Scientist: The target is a cadherin from Nitritalea halalkaliphila: MSNASFTAGASLQLVGSISVDDPSDNVHVLSLVEGVLDNRLFALQGQQLFWNSAEPFPGQDRFEVRIQVLDRDGNTLTEDFTITRNRIALADMEIFNTFTPNGDGVNDTWGVRDLRFYEEVVVQVFDNSGRRLFLSRDPNSFWDGTWDGRTLPVGTYYYVIRVGETGETRKGFITLLKQ

The starting minibinder is: DILYLLEEYKDDNSASEIFEDDDGRTYAFLLIRRSEGSDEYVAFEFEILPDGEVEVLGVHHFRE

Modelled complex:
């Protein structure tokens, strides 16, 4: 029995390989038992297990799967595995410090995609006079560089990010540019 | 206070400190250098609220 891990991120990420220890028969069919545990979030390709979900599952780092092994003689065996998801810490998240809200579909918003894996997220943006320009508790809601329906000037703005789940705080600046 | 943060973190592009008063309220300072190596700074004073929001108590602009 082995546990495997993966990094919170893209779907179809390889989690690990499942070894079958049967010296008398090297032909086995592995399957995820339908409808149990977290099996619907994973996929098997031969003996390779993949993460198979686009959902972020905020606050969850452990998943359970049940694998069935079927040999040529019709014998079945099941085993449960704990799969660990590693979430990148707030301090280590990639945060770009520049965006161009000009409507061209490229860098038109500012946000931190990796926050989607956490609970109790608060994102705030301020100007240099201390006015709050943006507040979101939804990690999928990015700032479009406006306040009260108005496009803001080119310049430097300031963010504060809180992850209540971990107690982490990250602060920094954002350069708003025009194209 | 802000001068202490400037001396403590003068080699960084940003610095912060979080502290709790005797009543259990949490405060934070955020000191940000305008650009790498710049002698111009913006300093924010925040209260960190229980719901995770910060309230700005003051903003200071200065050159070292």
């Amino acid at each position: 029995m082995s546990n495997a891990s993966f990094t919170a991120g893209a779907s179809l990420q390889l989690v690990g390989s499942i070894s079958v220890d049967d010296p008398s028969d090297n032909v086995h069919v592995l399957s995820l038992v339908e409808g149990v545990l977290d099996n619907r979030l994973f996929a098997l390709q031969g003996q390779q297990l993949f993460w198979n979900s686009a959902e972020p599952f905020p606050g969850q780092d452990r998943f359970e799967v049940r694998i069935q092994v079927l040999d040529r003689d019709g014998n079945t065996l099941t085993e449960d595995f704990t799969i660990t998801r590693n979430r990148i810490a707030l301090a280590d998240m990639e945060i770009f410090n520049t965006f161009t809200p000009n409507g061209d579909g490229v860098n038109d918003t500012w946000g931190v995609r990796d926050l989607r894996f956490y609970e109790e997220v608060v994102v705030q943006v301020f100007d240099n006079s201390g006015r709050r320009l943006f507040l979101s508790r939804d990690p999928n809601s990015f700032w479009d560089g406006t306040w009260d329906g108005r496009t803001l000037p080119v310049g430097t703005y300031y963010y504060v990010i809180r992850v209540g789940e971990t107690g982490e705080t990250r602060k920094g600046f954002i350069t708003l540019l025009k194209q | 206070d802000i001068l202490y943060l400037l001396e403590e973190y003068k080699d960084d592009n940003s610095a912060s400190e979080i502290f709790e008063d005797d009543d259990g309220r949490t405060y934070a300072f955020l000191l940000i250098r305008r650009s790498e190596g710049s002698d111009e700074y913006v300093a924010f004073e925040f209260e960190i609220l229980p719901d995770g929001e910060v309230e700005v108590l003051g903003v200071h602009h200065f050159r070292e």

Colleague: All structures and outcomes here are computed, not measured, and may not reflect real binding.

Scientist: Can I order isoleucine 32 to methionine, phenylalanine 44 to glutamine and phenylalanine 46 to tyrosine together without losing predicted binding? Binder Ile32 contacts target Tyr158 and Gly172, Phe44 contacts target Tyr158, and Phe46 target Phe126 and Val160.

Colleague: No, predicted binding drops, and no reliable pose emerges. Added polarity may suit this hydrophobic patch poorly, though this step cannot separate the substitutions.

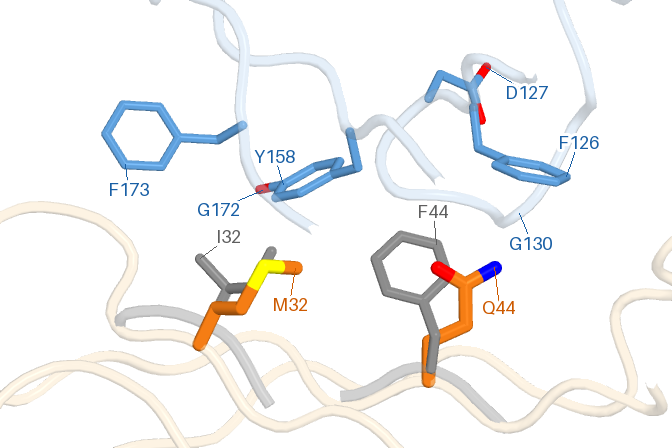
Isoleucine 32 to methionine and phenylalanine 44 to glutamine, overlaid near target Phe126 and Tyr158, with old side chains gray, new ones orange and target residues blue. Dashes in these pictures mark polar contacts in a single prediction; the discussion ignores those that don't recur across predictions.

Scientist: Is isoleucine 48 to lysine favourable or unfavourable? The isoleucine rests against target Arg162.

Colleague: Unfavourable, in the prediction, with the pose uncertain. Isoleucine can pack along arginine's hydrocarbon stem, whereas lysine probably brings like charges together.

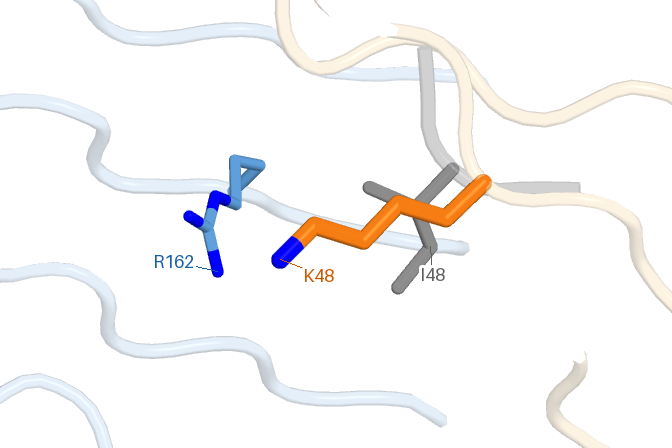
Isoleucine 48 to lysine, beside target Arg162.

Scientist: With phenylalanine 44 to glutamine alone, at the contact with target Tyr158, is the variant predicted to bind more tightly than the incumbent, our best design so far?

Colleague: No, modelled binding is weaker, with no dependable placement. This substitution is enough to hurt by itself, plausibly because an amide cannot replace ring-against-ring packing.

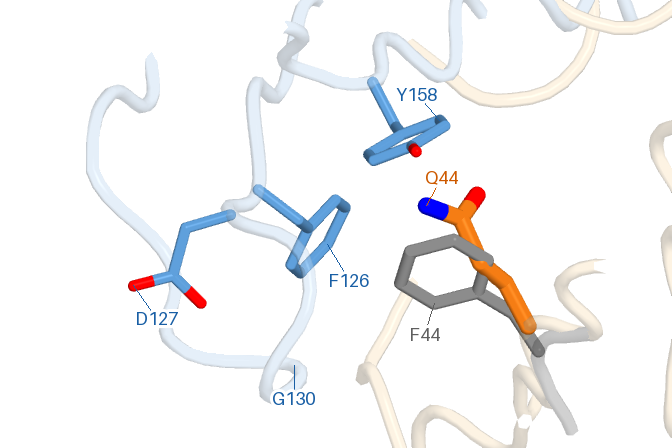
Phenylalanine 44 to glutamine, overlaid near target Phe126 and Tyr158.

Scientist: Can I safely order serine 16 to leucine, valine 56 to tryptophan and histidine 61 to tyrosine? The serine hydrogen-bonds to target Lys171, the valine touches target Phe126 and Gly130, and the histidine packs against target Asn128 and hydrogen-bonds to its backbone.

Colleague: No, binding is expected to fall, and the pose is unresolved. Leucine cannot keep serine's side-chain hydrogen bond, and tryptophan may crowd the target's loop, but neither is tested alone.

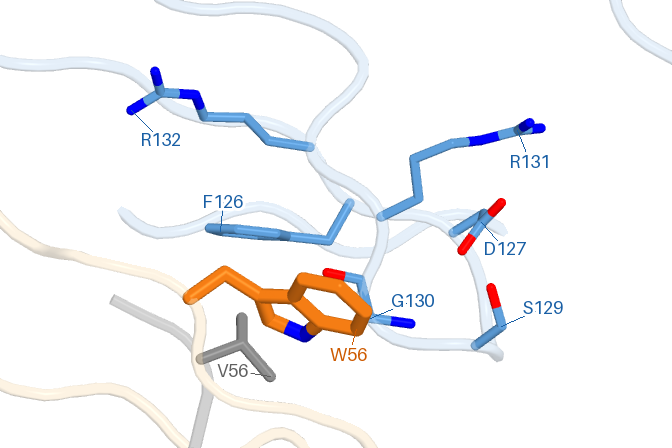
Valine 56 to tryptophan, overlaid near target Phe126 and Gly130.

Scientist: How do you rate phenylalanine 44 to glutamine with aspartate 51 to isoleucine and glutamate 53 to proline? Besides the ring's contact with target Tyr158, both acids form salt bridges with target Arg137, and binder Glu53 also reaches target Arg132 and Leu135.

Colleague: Unfavourable, as computed, with no trustworthy pose. The glutamine already hurts alone; removing the acids and putting proline in a strand could add to that.

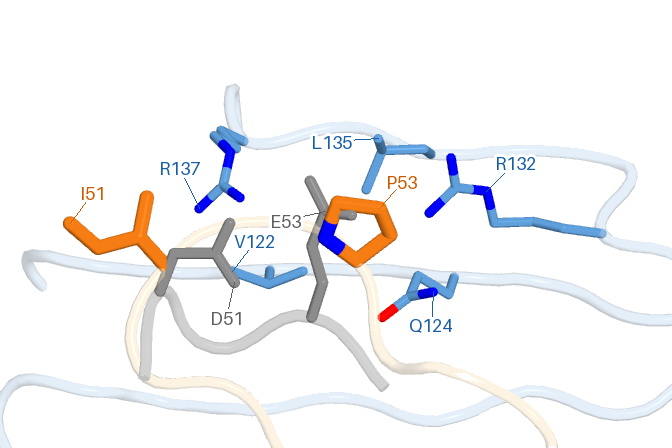
Glutamate 53 to proline and aspartate 51 to isoleucine, overlaid near target Arg132 and Arg137.

Scientist: Is glutamate 53 to aspartate expected to tighten binding? That is the acid bridging target Arg132 and Arg137.

Colleague: No, predicted binding is weaker and the placement uncertain. The charge is unchanged, so reach may matter, along with aspartate's poorer fit in strands.

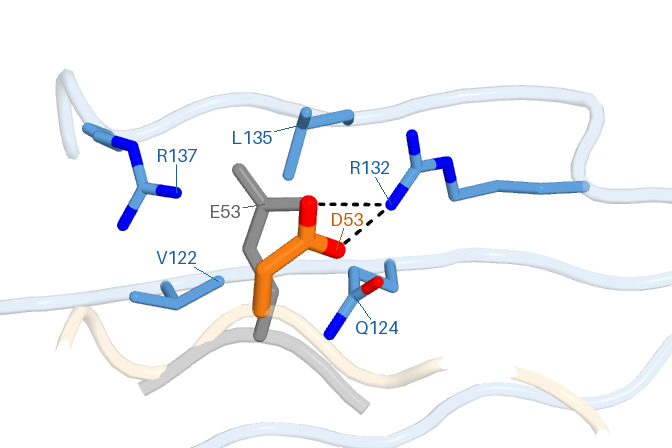
Glutamate 53 to aspartate, near target Arg132, Leu135 and Arg137.

Scientist: Can I order glycine 52 to glutamine without worry? It only grazes target Val122, Gln124 and Arg162.

Colleague: No, binding likely drops, and the prediction settles on no pose. Glycine may permit a backbone shape or close approach that glutamine cannot.

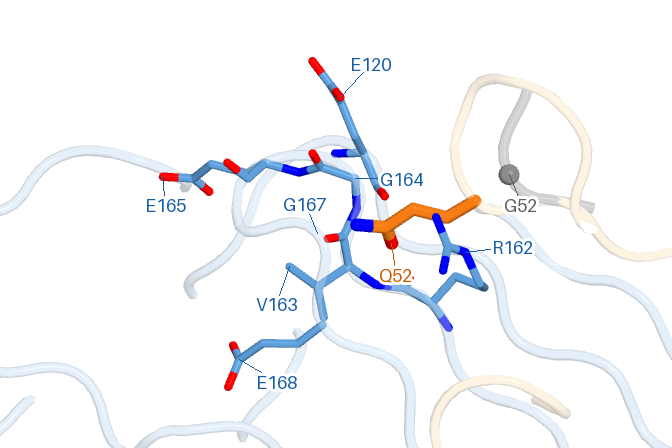
Glycine 52 to glutamine, overlaid near target Arg162 and Glu165.

Scientist: Is valine 56 to asparagine favourable or unfavourable? The valine, on the binder's fifth strand, meets target Phe126 and Gly130.

Colleague: Unfavourable in the model, with no convincing pose. A polar amide is probably a poorer partner for that ring than compact, nonpolar valine.

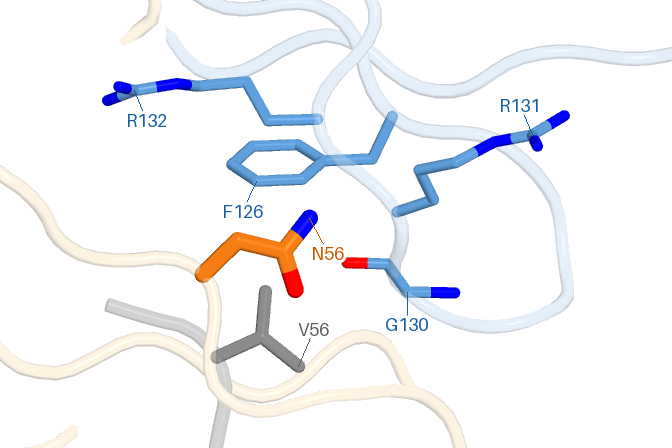
Valine 56 to asparagine, overlaid near target Phe126 and Gly130.

Scientist: With phenylalanine 46 to methionine, valine 54 to isoleucine and valine 59 to threonine, is the variant predicted to bind more tightly? The first two positions cover target Phe126 and Val160, binder Val54's backbone hydrogen-bonds to target Gln124, and Val59 touches target Ser129.

Colleague: No, computed binding is weaker, without a reliable pose. Even modest changes may disturb close packing, though the cause is not isolated. The starting design remains the incumbent.

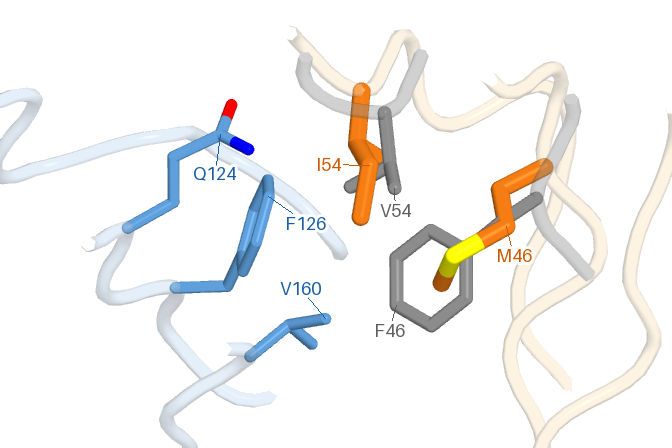
Valine 54 to isoleucine and phenylalanine 46 to methionine, near target Gln124, Phe126 and Val160.

Scientist: Can I order tyrosine 9 to aspartate, alanine 15 to isoleucine and valine 54 to leucine without losing predicted binding? The first two have no stable target contact, while the valine meets target Gln124, Phe126 and Val160.

Colleague: Yes, predicted binding improves greatly, and this becomes the incumbent. Binder Asp9 forms a salt bridge with target Lys171, and Ile15 packs against target Thr169. Leu54 keeps the backbone bond and the Val160 contact, trading target Phe126 for Arg162. Elsewhere, binder Asn13 gains target Ala91 and Arg170, and Leu30 gains target Val160, while Glu53 stops packing against target Arg137 but keeps the salt bridge. Charge pairing and broader packing plausibly help, but the credit cannot be divided.

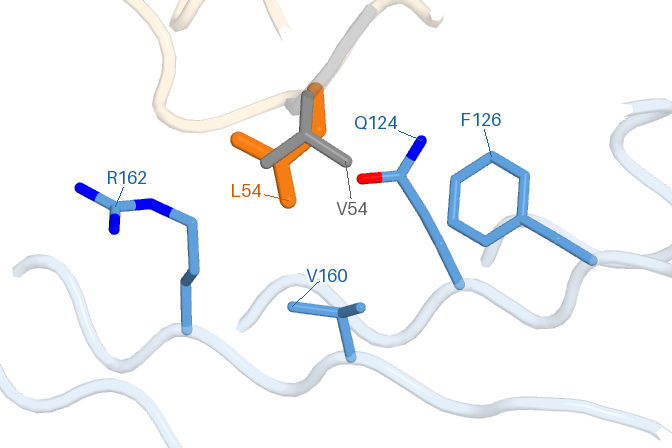
Valine 54 to leucine, among target Gln124, Phe126, Val160 and Arg162.

Scientist: How do you rate isoleucine 48 to valine, aspartate 51 to isoleucine and valine 59 to glutamine? The original residues contact target Arg162, Arg137 and Ser129, respectively.

Colleague: Strongly unfavourable, by prediction, and the pose becomes uncertain. Giving up a salt bridge and shortening a packing side chain could both contribute.

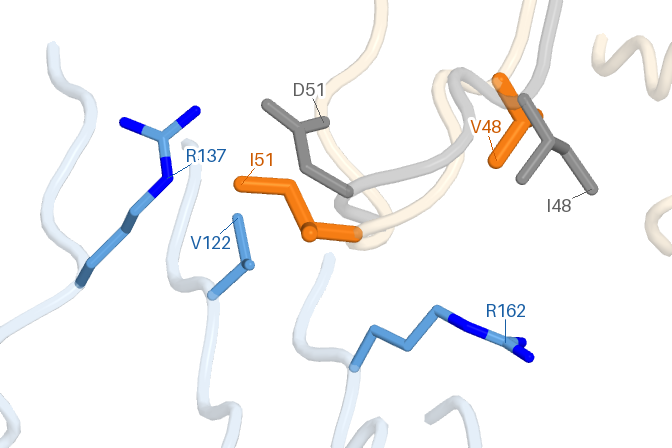
Aspartate 51 to isoleucine and isoleucine 48 to valine, near target Arg137 and Arg162.

Scientist: Is changing aspartate 11 to tyrosine, glutamate 53 to tyrosine and valine 56 to tyrosine expected to tighten binding? Binder Asp11 makes a backbone hydrogen bond with target Lys171, Glu53 pairs with target Arg132 and Arg137, and Val56 touches target Phe126 and Gly130.

Colleague: No, modelled binding is far weaker, with no dependable pose. Together they remove acids facing basic residues and add bulk, and either could be responsible.

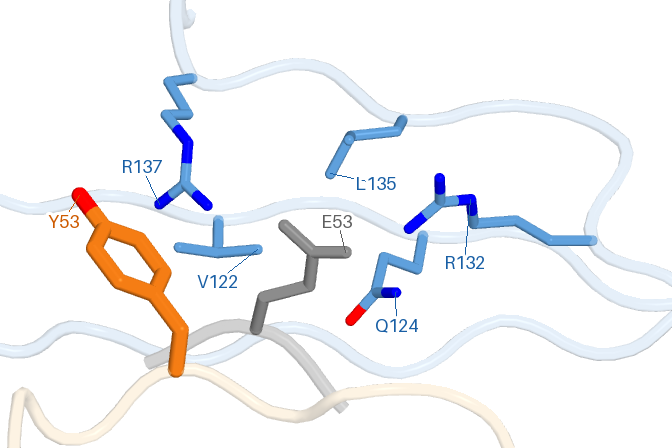
Glutamate 53 to tyrosine, overlaid near target Arg132, Leu135 and Arg137.

Scientist: Can I safely order alanine 28 to methionine? It sits on the third strand without a lasting target contact.

Colleague: Yes, binding is expected to improve, so it joins the incumbent. Methionine reaches target Thr169, although binder Asn13 loses target Ala91 and Arg170. The long, flexible side chain probably fills a gap that alanine leaves open.

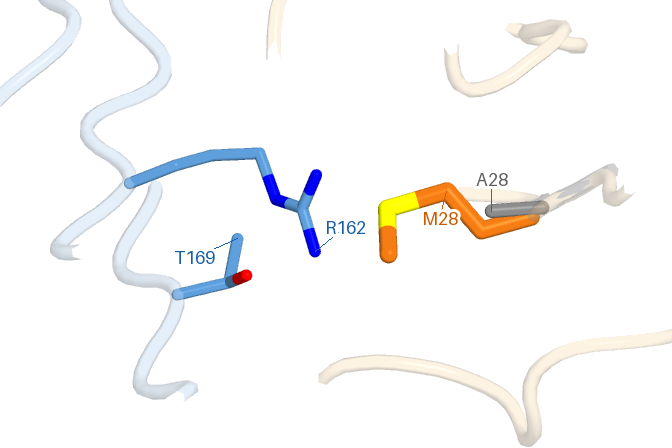
Alanine 28 to methionine, near target Arg162 and Thr169.

Scientist: Is valine 42 to tryptophan favourable or unfavourable? The valine lies against target Tyr158.

Colleague: Very unfavourable, as computed. Tryptophan finds no consistent target contact, and binder His61 loses its hydrogen bond and packing with target Asn128. The large ring may shift how this edge sits.

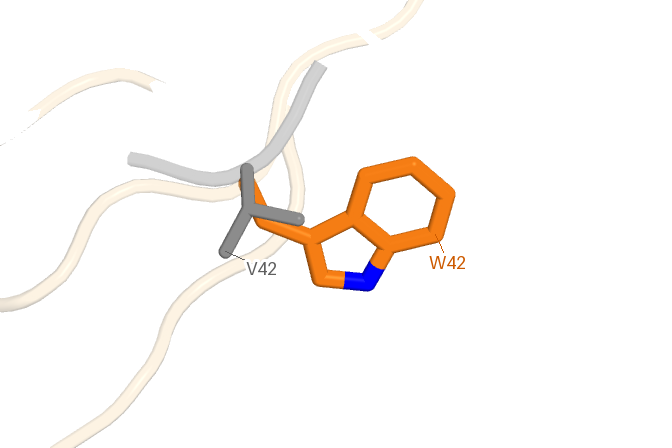
Valine 42 to tryptophan, with the earlier binder overlaid on the new pose and no target residue close enough to draw.

Scientist: Is the serine 14 to glutamine variant predicted to bind more tightly than the incumbent? The serine just brushes target Lys171.

Colleague: No, predicted binding is much weaker. Glutamine also only brushes that lysine, so the contacts do not explain the drop.

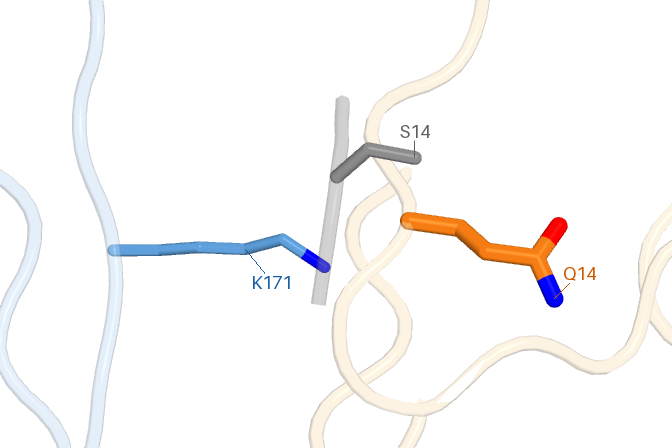
Serine 14 to glutamine, beside target Lys171.

Scientist: Can I order glutamate 17 to leucine without worry? It is on the second strand and makes no regular target contact.

Colleague: Yes, binding should improve according to the model, and we keep it. Leucine makes no regular contact either. However, binder Asp11 gains a salt bridge and Ser14 a hydrogen bond with target Lys171, and Asn13 meets target Phe173. Binder Leu30 loses target Val160, while Leu31's backbone bond and Ile32's packing with target Lys171 disappear. The effect seems indirect, perhaps through leucine settling the strand.

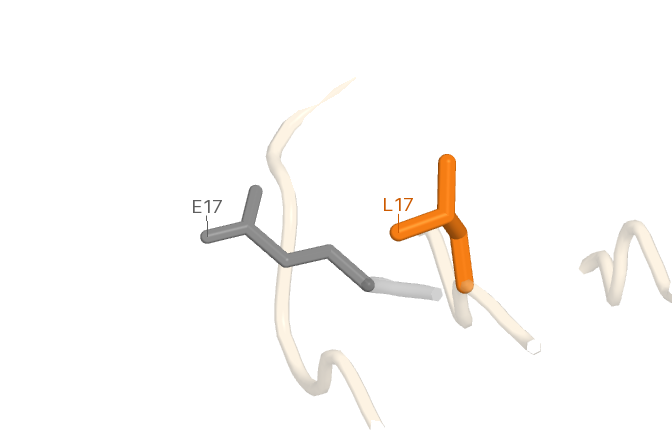
Glutamate 17 to leucine, with no target residue close enough to draw.

Scientist: Which design is best overall?

Colleague: This one, with a confidently modelled interface and far better predicted binding than the start. It carries tyrosine 9 to aspartate, alanine 15 to isoleucine, glutamate 17 to leucine, alanine 28 to methionine and valine 54 to leucine: DILYLLEEDKDDNSISLIFEDDDGRTYMFLLIRRSEGSDEYVAFEFEILPDGELEVLGVHHFRE

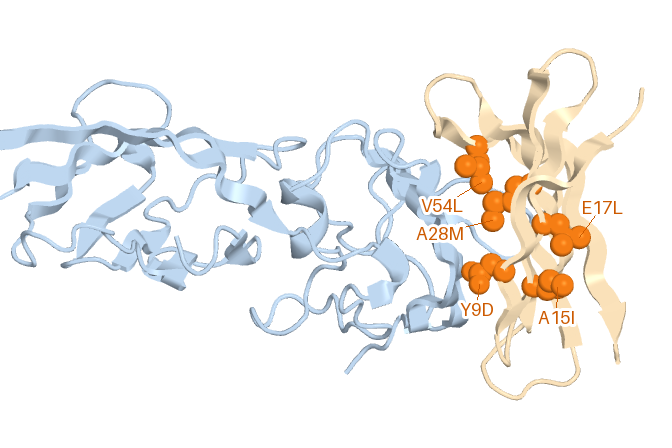
The final complex, with the target pale blue, the binder pale orange and side chains that differ from the start as orange spheres.

Scientist: What does this target want from a binder?

Colleague: The predictions favour a hydrophobic centre with acidic flanks. Binder Ile32, Phe44, Phe46, Leu54 and Val56 cover target Phe126, Tyr158 and Val160. Met28 extends that packing to target Thr169, and Ile48 lies along target Arg162.

On one flank, binder Asp9, Asp11 and Ser14 engage target Lys171. On the other, binder Asp51 and Glu53 pair with target Arg137, and Glu53 also with target Arg132, with glutamate preferred over aspartate at 53. Binder His61 and the backbone of Leu54 add hydrogen bonds to target Asn128 and Gln124.

In the binder, the predictions argue against polar amides at 44 and 56, lysine at 48, tryptophan at 42, and glutamine in place of the small Ser14 or Gly52. Removing the acids or putting large rings at 56 also looks costly, though those changes appear only in combinations.